Mutations in a minibinder against a Bacillota endonuclease/exonuclease/phosphatase family protein

The target is an endonuclease/exonuclease/phosphatase family protein from Bacillota, or possibly one domain of it.

Target sequence: MRIMTFNLRCDFPLDFGNRWNSRKEMIYNIMKNYNCDIIGIQECTNKMFKDIQDNIDNYNIVGSPRSKRFFVEKNDILVLKKHFIKENRTFWLSDNPDKIGTMKWYSLFPRICTTAIVKLENNQTIRVFNSHLDCLLPQAREYGLRKIMQTITEDEKKEQLPIILMGDFNATPNSKLIKDFSQGKFSNKRLVAVQDINKELYNHGTMGNFKGKENGVHIDYIFVSEEIEIINAEIVKYNVDGKYPSDHYPLIADVKIKSF

Starting binder sequence: MLKIDESVINSPSFLEHLLQNIEQLKESGKFDKFFKLAKSAKKALKSFIKKNPKSSQIKQYKNALKFVEKLIKEGKKEK

Predicted complex (target, then binder):
């Protein structure tokens, strides 16, 4: 099966020639041409979401916005319609994860994680998590990741499933956060980055700043549990005449759920 | 280089991205652009807080203002 994480870059007024309307067709082409079984998106606002729904018809989409406010971001999970979404929810990276718009007292903005239980067409079942960790405060970023892993631990008490955790971590491979996380310091459940199949990928940025920059920061990840075999991983450099679909590149992985 | 529209301040997502851009300009050593954008954001945040003292979001906007003020102070030392 194929998995993608893709920070779409919201329709930010100061992006000028890189506004959503100038990029959306390239994003549709990526979604159609790569035909990933599961896509985690970040920075998707209401207008962008409506445009995707109107132009992409082979996915079921789940997720809730970060707050009740207008024009807020979603961290949605897209699943090919040949698969079945058994359950889904969005939770807040806060002390009250079921209450909309909550955050830690030191945070500037609420952050969320969207999760789904997906029954694949071959009857294998997986649990998917998609998040976008804090971009401003390292303390909020670490708290968010710990909250996600705590939620995974609680969900595993109900049913043990293969885990996919993806998104924009806003942290580099050499950061304390990623080193500690990769060493299993956040829970007993070990998750491995798909980039580990080819460590040269860590020398390439997942951000290209709309310009195809090769040595940008590497802050986007797909982590999988031990039940999932990593076959391939790729940072997607798709562009049209040097115009890029986002300031991030998509990260894709080909994976196989091991036979039980 | 640009005045910050109130629509940017009124959108939490856009405000968050504005703060990130300001920090990135400072970290990349682009101090002329950094100070212009940071001072514009400070002014816009102060105006918003003054006009909306009873907003349910007022604490977040005050914290955003403190964050911008911290960046300006750091930028003066690093220049």
């Amino acid at each position: 099966m194929r998995i993608m994480t893709f920070n779409l870059r919201c329709d930010f007024p100061l992006d000028f020639g890189n506004r959503w309307n100038s990029r959306k067709e390239m994003i549709y082409n990526i979604m159609k041409n790569y035909n990933c079984d599961i896509i985690g998106i970040q920075e998707c606002t209401n207008k962008m979401f409506k445009d995707i729904q109107d132009n992409i018809d082979n996915y079921n989409i789940v997720g809730s916005p970060r707050s009740k406010r207008f024009f807020v971001e979603k961290n949605d999970i897209l699943v090919l319609k040949k698969h079945f979404i058994k359950e889904n929810r969005t939770f807040w990276l806060s002390d009250n994860p079921d209450k909309i718009g909550t955050m830690k007292w030191y945070s500037l903005f609420p952050r969320i994680c969207t999760t789904a239980i997906v029954k694949l067409e071959n009857n294998q079942t997986i649990r998917v998590f998609n998040s976008h960790l804090d971009c401003l405060l390292p303390q909020a970023r670490e708290y968010g990741l710990r909250k996600i892993m705590q939620t995974i631990t609680e969900d595993e008490k109900k049913e043990q499933l293969p885990i996919i955790l993806m998104g924009d971590f806003n942290a580099t491979p050499n950061s304390k956060l990623i080193k500690d996380f990769s060493q299993g310091k956040f829970s007993n459940k070990r998750l491995v980055a798909v980039q580990d199949i080819n460590k040269e990928l860590y020398n390439h940025g997942t951000m290209g700043n709309f310009k195809g920059k090769e040595n940008g920061v590497h802050i986007d990840y797909i982590f999988v549990s031990e039940e999932i075999e990593i076959i391939n991983a790729e940072i997607v450099k798709y562009n049209v005449d040097g115009k890029y679909p986002s300031d991030h590149y998509p990260l894709i992985a080909d994976v196989k759920i091991k036979s039980f | 280089m640009l005045k910050i529209d109130e629509s940017v301040i009124n959108s939490p997502s856009f405000l968050e991205h504005l703060l990130q851009n300001i920090e990135q300009l400072k970290e990349s050593g682009k101090f002329d652009k950094f100070f212009k954008l940071a001072k514009s954001a400070k002014k816009a945040l102060k105006s918003f807080i003054k006009k909306n003292p009873k907003s349910s979001q007022i604490k977040q906007y005050k914290n955003a203002l403190k964050f911008v003020e911290k960046l300006i102070k750091e930028g003066k030392k690093e220049k």

All structures and outcomes described here are computed predictions, and none has been verified by measurement.

The first step combines H17G and N63S. The binder's H17, in helix 2, hydrogen-bonds to target R9 and E73 and rests against C10, F12 and E43, while N63, in helix 4, only grazes target W105 and L108. Relative to the starting design, the pair greatly weakens the predicted association. No reliable bound arrangement emerges. Losing the histidine is the likelier cause, since glycine replaces none of its contacts and also destabilizes helices.

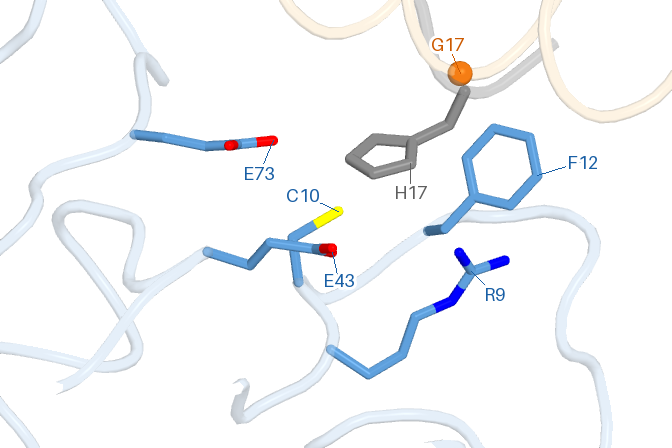
H17G, laid onto the earlier design's pose, is shown with target R9, C10, F12, E43 and E73 (old side chain gray, new one orange, target residues blue). Here and below, any dashes link polar atoms that lie close in one sampled model; the description keeps to bonds found in a majority of the models.

The next step pairs F14P with N63K, where the helix 2 residue F14 lies against target F12 and P13. Predicted engagement with the target remains about steady, and the starting design is retained. Proline keeps those contacts and adds target F71, while lysine hydrogen-bonds to the backbone of target W105 and S107. Opposing effects could be cancelling.

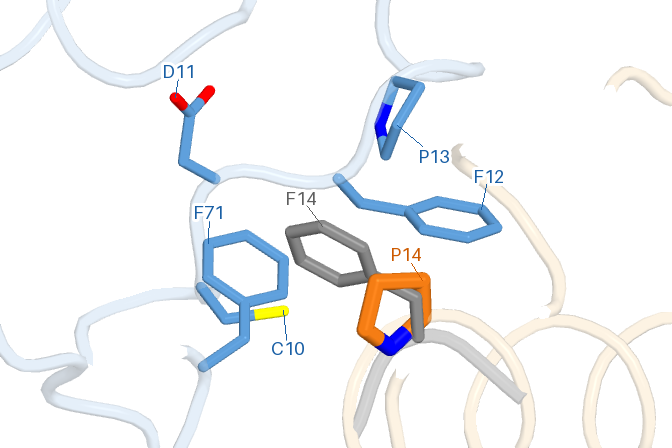
F14P is shown with target C10, D11, F12, P13 and F71.

L15F enlarges a helix 2 leucine that touches target F109. The predicted outcome, against the starting design, is a loss. The variant cannot be placed with confidence, perhaps because the rigid ring fits poorly in the leucine's space.

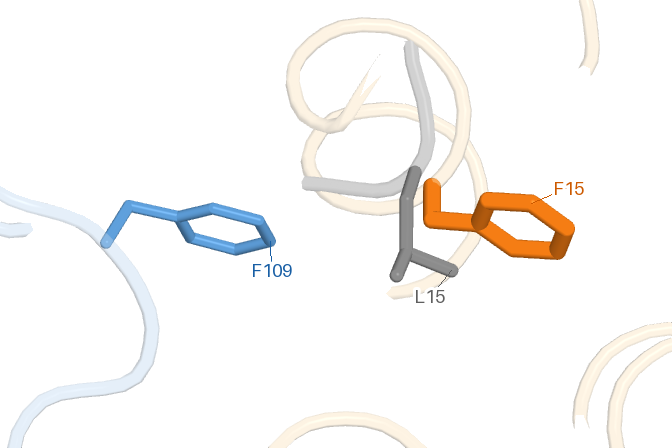
L15F is shown with target F109.

F14V and F67R change the phenylalanine beside target F12 and P13 and another, in helix 4, that covers target L108, L136 and L137. This variant is predicted to bind far less strongly. Its position on the target is uncertain. A charged arginine should suit the leucine patch badly, although the valine may share responsibility.

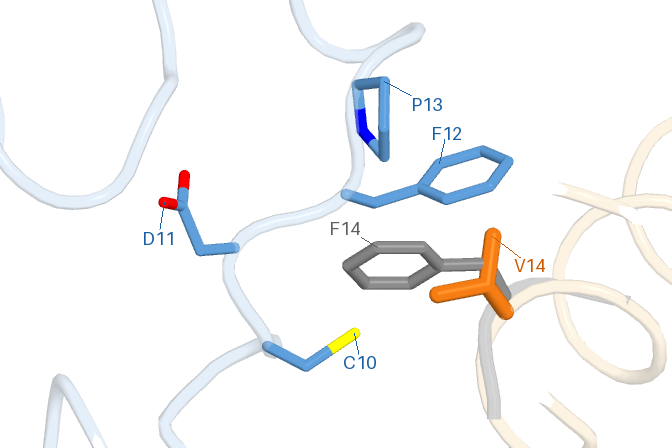
F14V, laid onto the earlier design's pose, is shown with target C10, D11, F12 and P13.

L18Y and Q60S come next. L18, in helix 2, scarcely reaches target F12 and L14, and Q60, in helix 4, contacts target M103. The pair greatly strengthens the predicted association and gives the new best design so far. Tyrosine settles against target L14, while serine touches target F109 and hydrogen-bonds to the L108 backbone. Binder N63 gains a hydrogen bond to the backbone of target S107, and binder L19 leaves F109. The larger ring plausibly fills a gap, but neither mutation is tested alone.

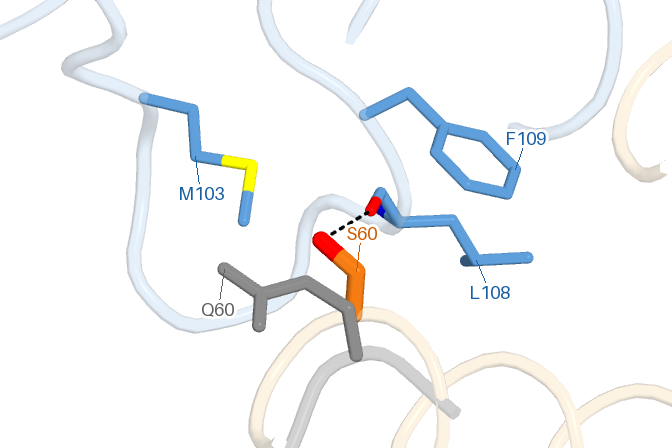
Q60S is shown with target M103, L108 and F109.

F14N replaces a ring that now touches target D11, F12 and P13. Engagement is expected to fade, so the best design so far is unchanged. Asparagine keeps F12 and P13 but loses D11, and presumably covers less of this surface.

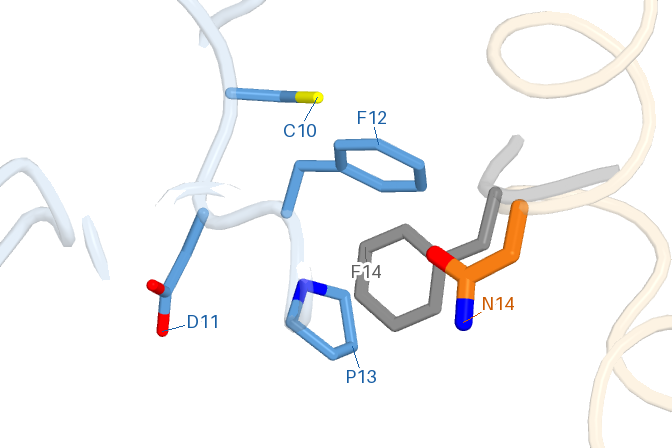
F14N is shown with target C10, D11, F12 and P13.

F14N is then combined with E23L, S60Q and N63K. E23, in helix 2, only brushes target C135 and L136. S60 touches target F109 and bonds to the L108 backbone, while N63 touches L108 and bonds to the backbone of target W105 and S107. The predicted outcome is a gain, and all four mutations are carried forward. Leucine meets target L136, glutamine adds target F71, and lysine preserves the backbone bonds. Binder L19 regains target F109 as binder P12 loses it. Since F14N alone is unfavorable, the benefit presumably comes from the others, perhaps from matching leucine to leucine.

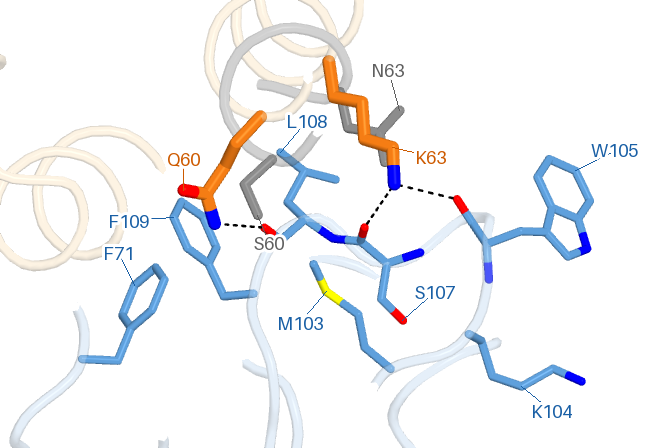
N63K and S60Q are shown with target F71, M103, K104, W105, S107, L108 and F109.

P12L alters a helix 2 proline lying against target F70 and F71. The variant is predicted to bind more strongly, and it becomes the best design so far. Leucine spans target F71 and F109, aromatic residues that should welcome a longer nonpolar side chain. In helix 1, binder S7 and V8 pick up target P13 and F12, respectively, although binder Q60 gives up F71 and its bond to target L108.

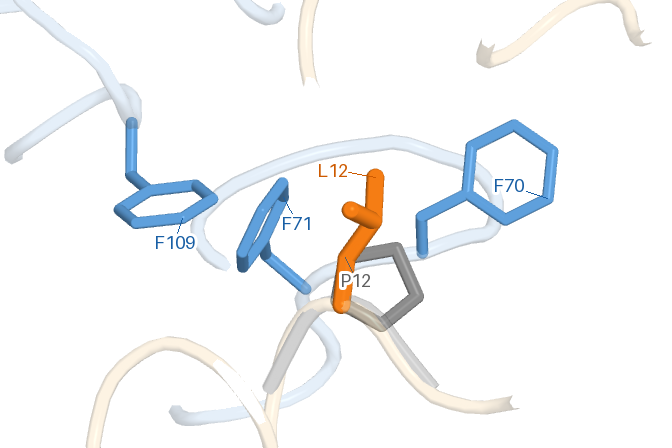
P12L is shown with target F70, F71 and F109.

E16Y and Q20V both fall in helix 2. E16 forms salt bridges with target R66 and R111 and touches F109 and C135, though it sits near the like-charged E73. Q20 also touches target C135. The pair greatly weakens the modelled association. No dependable complex is obtained, plausibly because tyrosine cannot balance the arginines' charge.

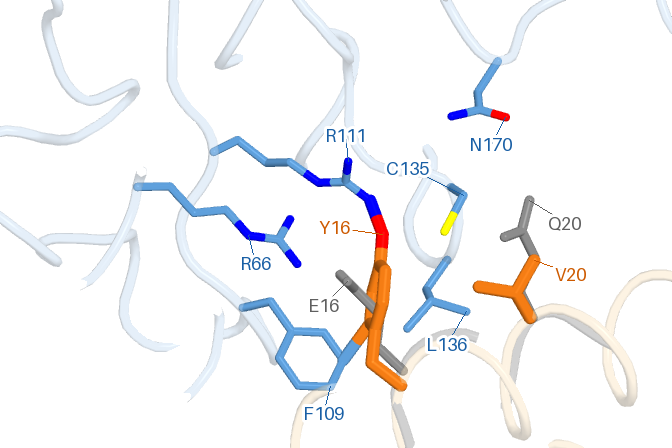
E16Y and Q20V are shown with target R66, F109, R111, C135, L136 and N170.

N14A and Q57N shorten the asparagine on target F12 and P13 and a helix 4 glutamine on target F70. Computed engagement declines. N57 still reaches F70, as binder L12 now does, but alanine hardly meets F12 and leaves P13, suggesting that it is too small.

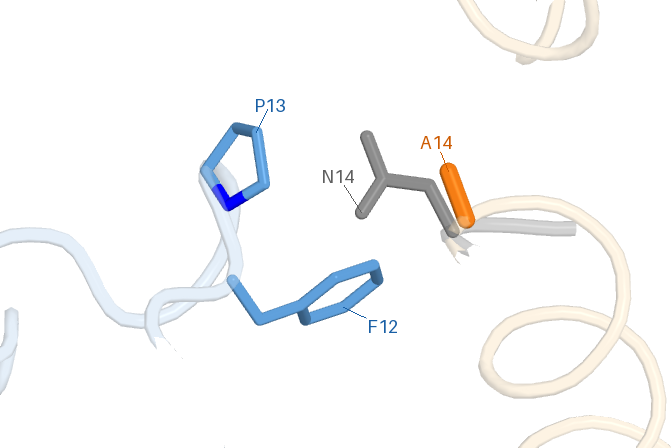
N14A is shown with target F12 and P13.

Another step joins N14Q to three reversions, Y18L, L23E and K63N. N14 contacts target F12 and P13, Y18 contacts F12 and L14, and L23 contacts L136, while K63 touches target L108 and bonds to the W105 and S107 backbone. The predicted outcome is a large loss. Q14 retains only P13, L18 and E23 make marginal contact, and N63 keeps only L108. Binder L2 and S7 also lose target F16 and P13. The damage may be cumulative and cannot be assigned to one mutation.

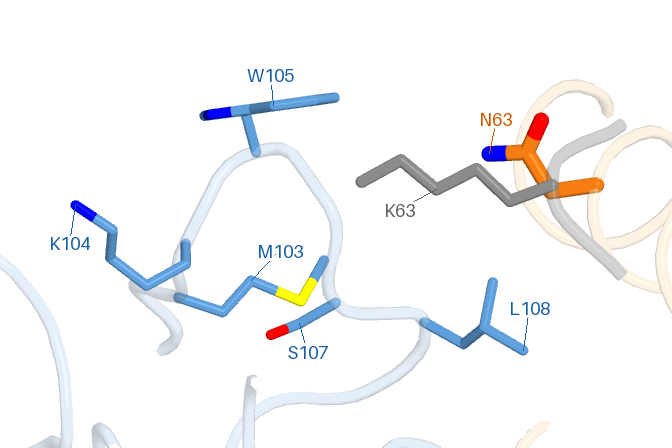
K63N is shown with target M103, K104, W105, S107 and L108.

H17R, N21Y, Q57M and K63T follow. H17 sits against target C10, F12 and E43 and bonds to E73, and N21, in helix 2, skims target F12. Q57 touches target F70, and K63 holds the target backbone at W105 and S107. The variant is predicted to bind less strongly. Arginine forms salt bridges with target E43 and E73 but approaches the positive R9, R66 and R111, which may offset the benefit. Tyrosine finds no lasting partner, methionine adds target F71, and threonine loses the backbone bonds.

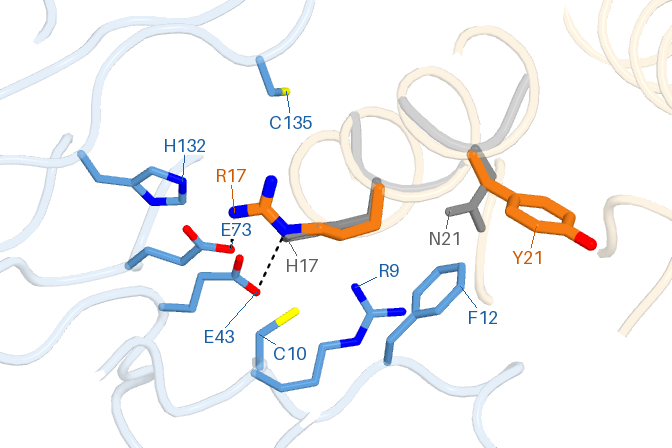
H17R and N21Y are shown with target R9, C10, F12, E43, E73, H132 and C135.

L19Y changes a helix 2 leucine that bridges target F109 and L136. Relative to the best design so far, it greatly weakens the predicted association. Tyrosine trades F109 for target L108, while binder L12 loses F109 and binder E16 loses target C135. The bulkier ring seems to displace its neighbors, and a restored bond from binder Q60 to the L108 backbone does not compensate.

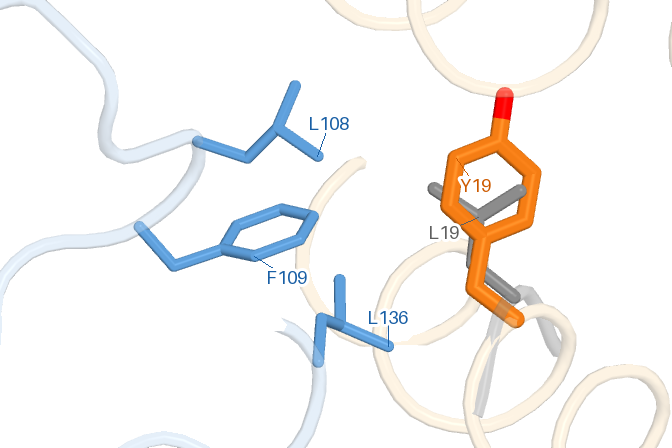
L19Y is shown with target L108, F109 and L136.

L12M and K63R replace the leucine on target F71 and F109 and the lysine beside target W105, S107 and L108. Modelled engagement fades. Methionine adds target F70, including a hydrogen bond between backbones, and arginine keeps the lysine's bonds but loses L108. Helix 2 gains other contacts, yet binder S7 and V8 withdraw from target F12, P13 and L14, which may outweigh them.

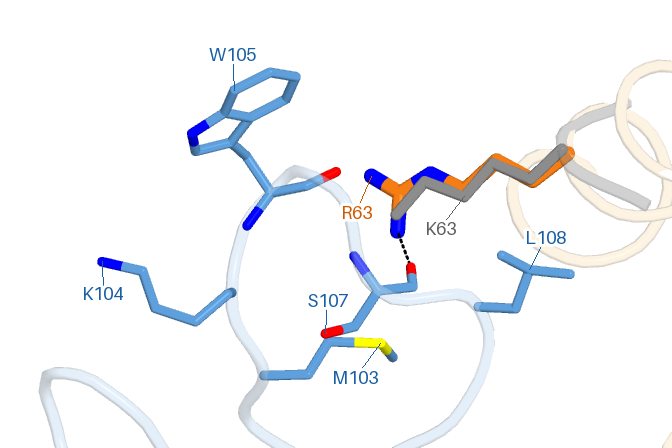
K63R is shown with target M103, K104, W105, S107 and L108.

N14V puts a branched nonpolar residue in place of the asparagine on target F12 and P13. The predicted outcome is a loss. Valine keeps both contacts, but binder S7, V8 and E16 lose target P13, F12 and C135, respectively. Hydrophobicity alone appears insufficient here, and shape may matter more.

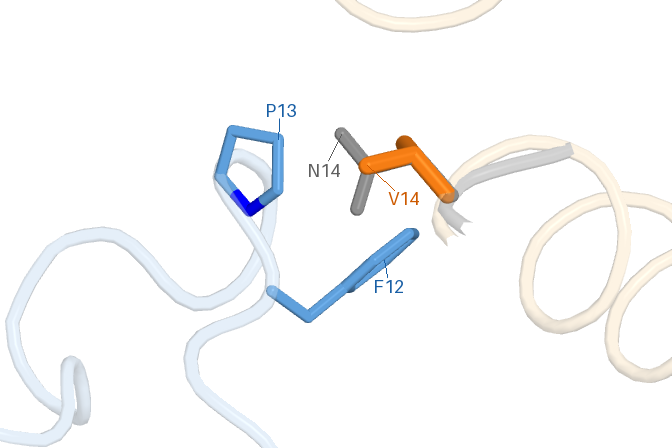
N14V is shown with target F12 and P13.

N14S and E16F change the same asparagine and the glutamate paired with target R66 and R111. The variant is expected to bind far less strongly. It has no well-defined placement on the target. As with E16Y, the missing negative charge is a likely cause, though neither substitution is isolated.

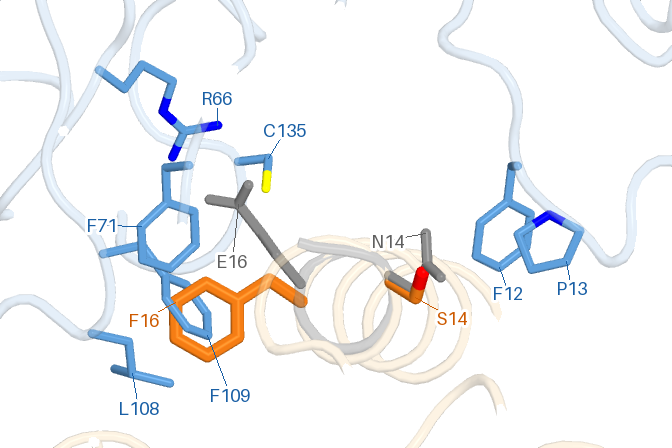
E16F and N14S, laid onto the earlier design's pose, are shown with target F12, P13, R66, F71, L108, F109 and C135.

L2Y and F67M alter a loop leucine touching target F16 and the phenylalanine on target L108, L136 and L137. The pair greatly weakens the predicted association. Tyrosine makes no stable contact, methionine reaches only L136, and binder V8 loses target F12. A flexible chain may cover the leucine patch less well than a broad ring, though the loss of F16 could also contribute.

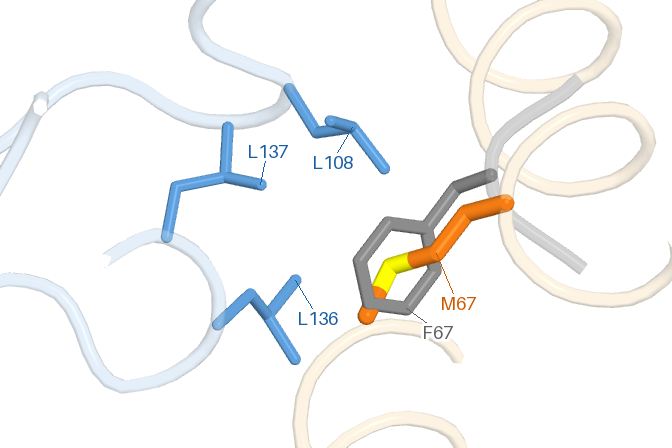
F67M is shown with target L108, L136 and L137.

The best design overall is the one obtained with P12L. It carries P12L, F14N, L18Y, E23L and N63K, with position 60 back at glutamine, and is predicted to bind far better than the start through a confidently modelled interface.

Final binder sequence: MLKIDESVINSLSNLEHYLQNILQLKESGKFDKFFKLAKSAKKALKSFIKKNPKSSQIKQYKKALKFVEKLIKEGKKEK

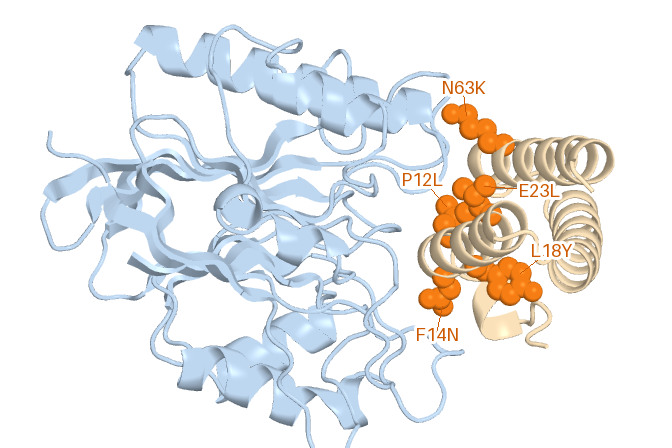
The final complex is shown with the target in pale blue, the binder in pale orange and the side chains that differ from the start as orange spheres.

The predictions favor a binder that meets the target's loops mainly through helix 2, with a polar center and nonpolar flanks. At the center, they favor glutamate at binder position 16 for target R66 and R111, and histidine at 17 for the mixed charges around target E73. On the flanks, they favor leucines at 12, 19 and 23 for target F71, F109 and L136, and tyrosine at 18 for target F12 and L14. In helix 4, they favor phenylalanine at 67 over target L108, L136 and L137, and a hydrogen-bond donor such as lysine at 63 for the backbone of target W105 and S107. Only the preferences at 12 and 19 rest on single mutations, and the rest are inferred from combinations.

At position 14, single mutations favor phenylalanine over asparagine and asparagine over valine, although in different backgrounds. The predictions argue against phenylalanine at 15 and tyrosine at 19 and, less directly, against aromatic rings at 16, glycine or arginine at 17, and arginine or methionine at 67.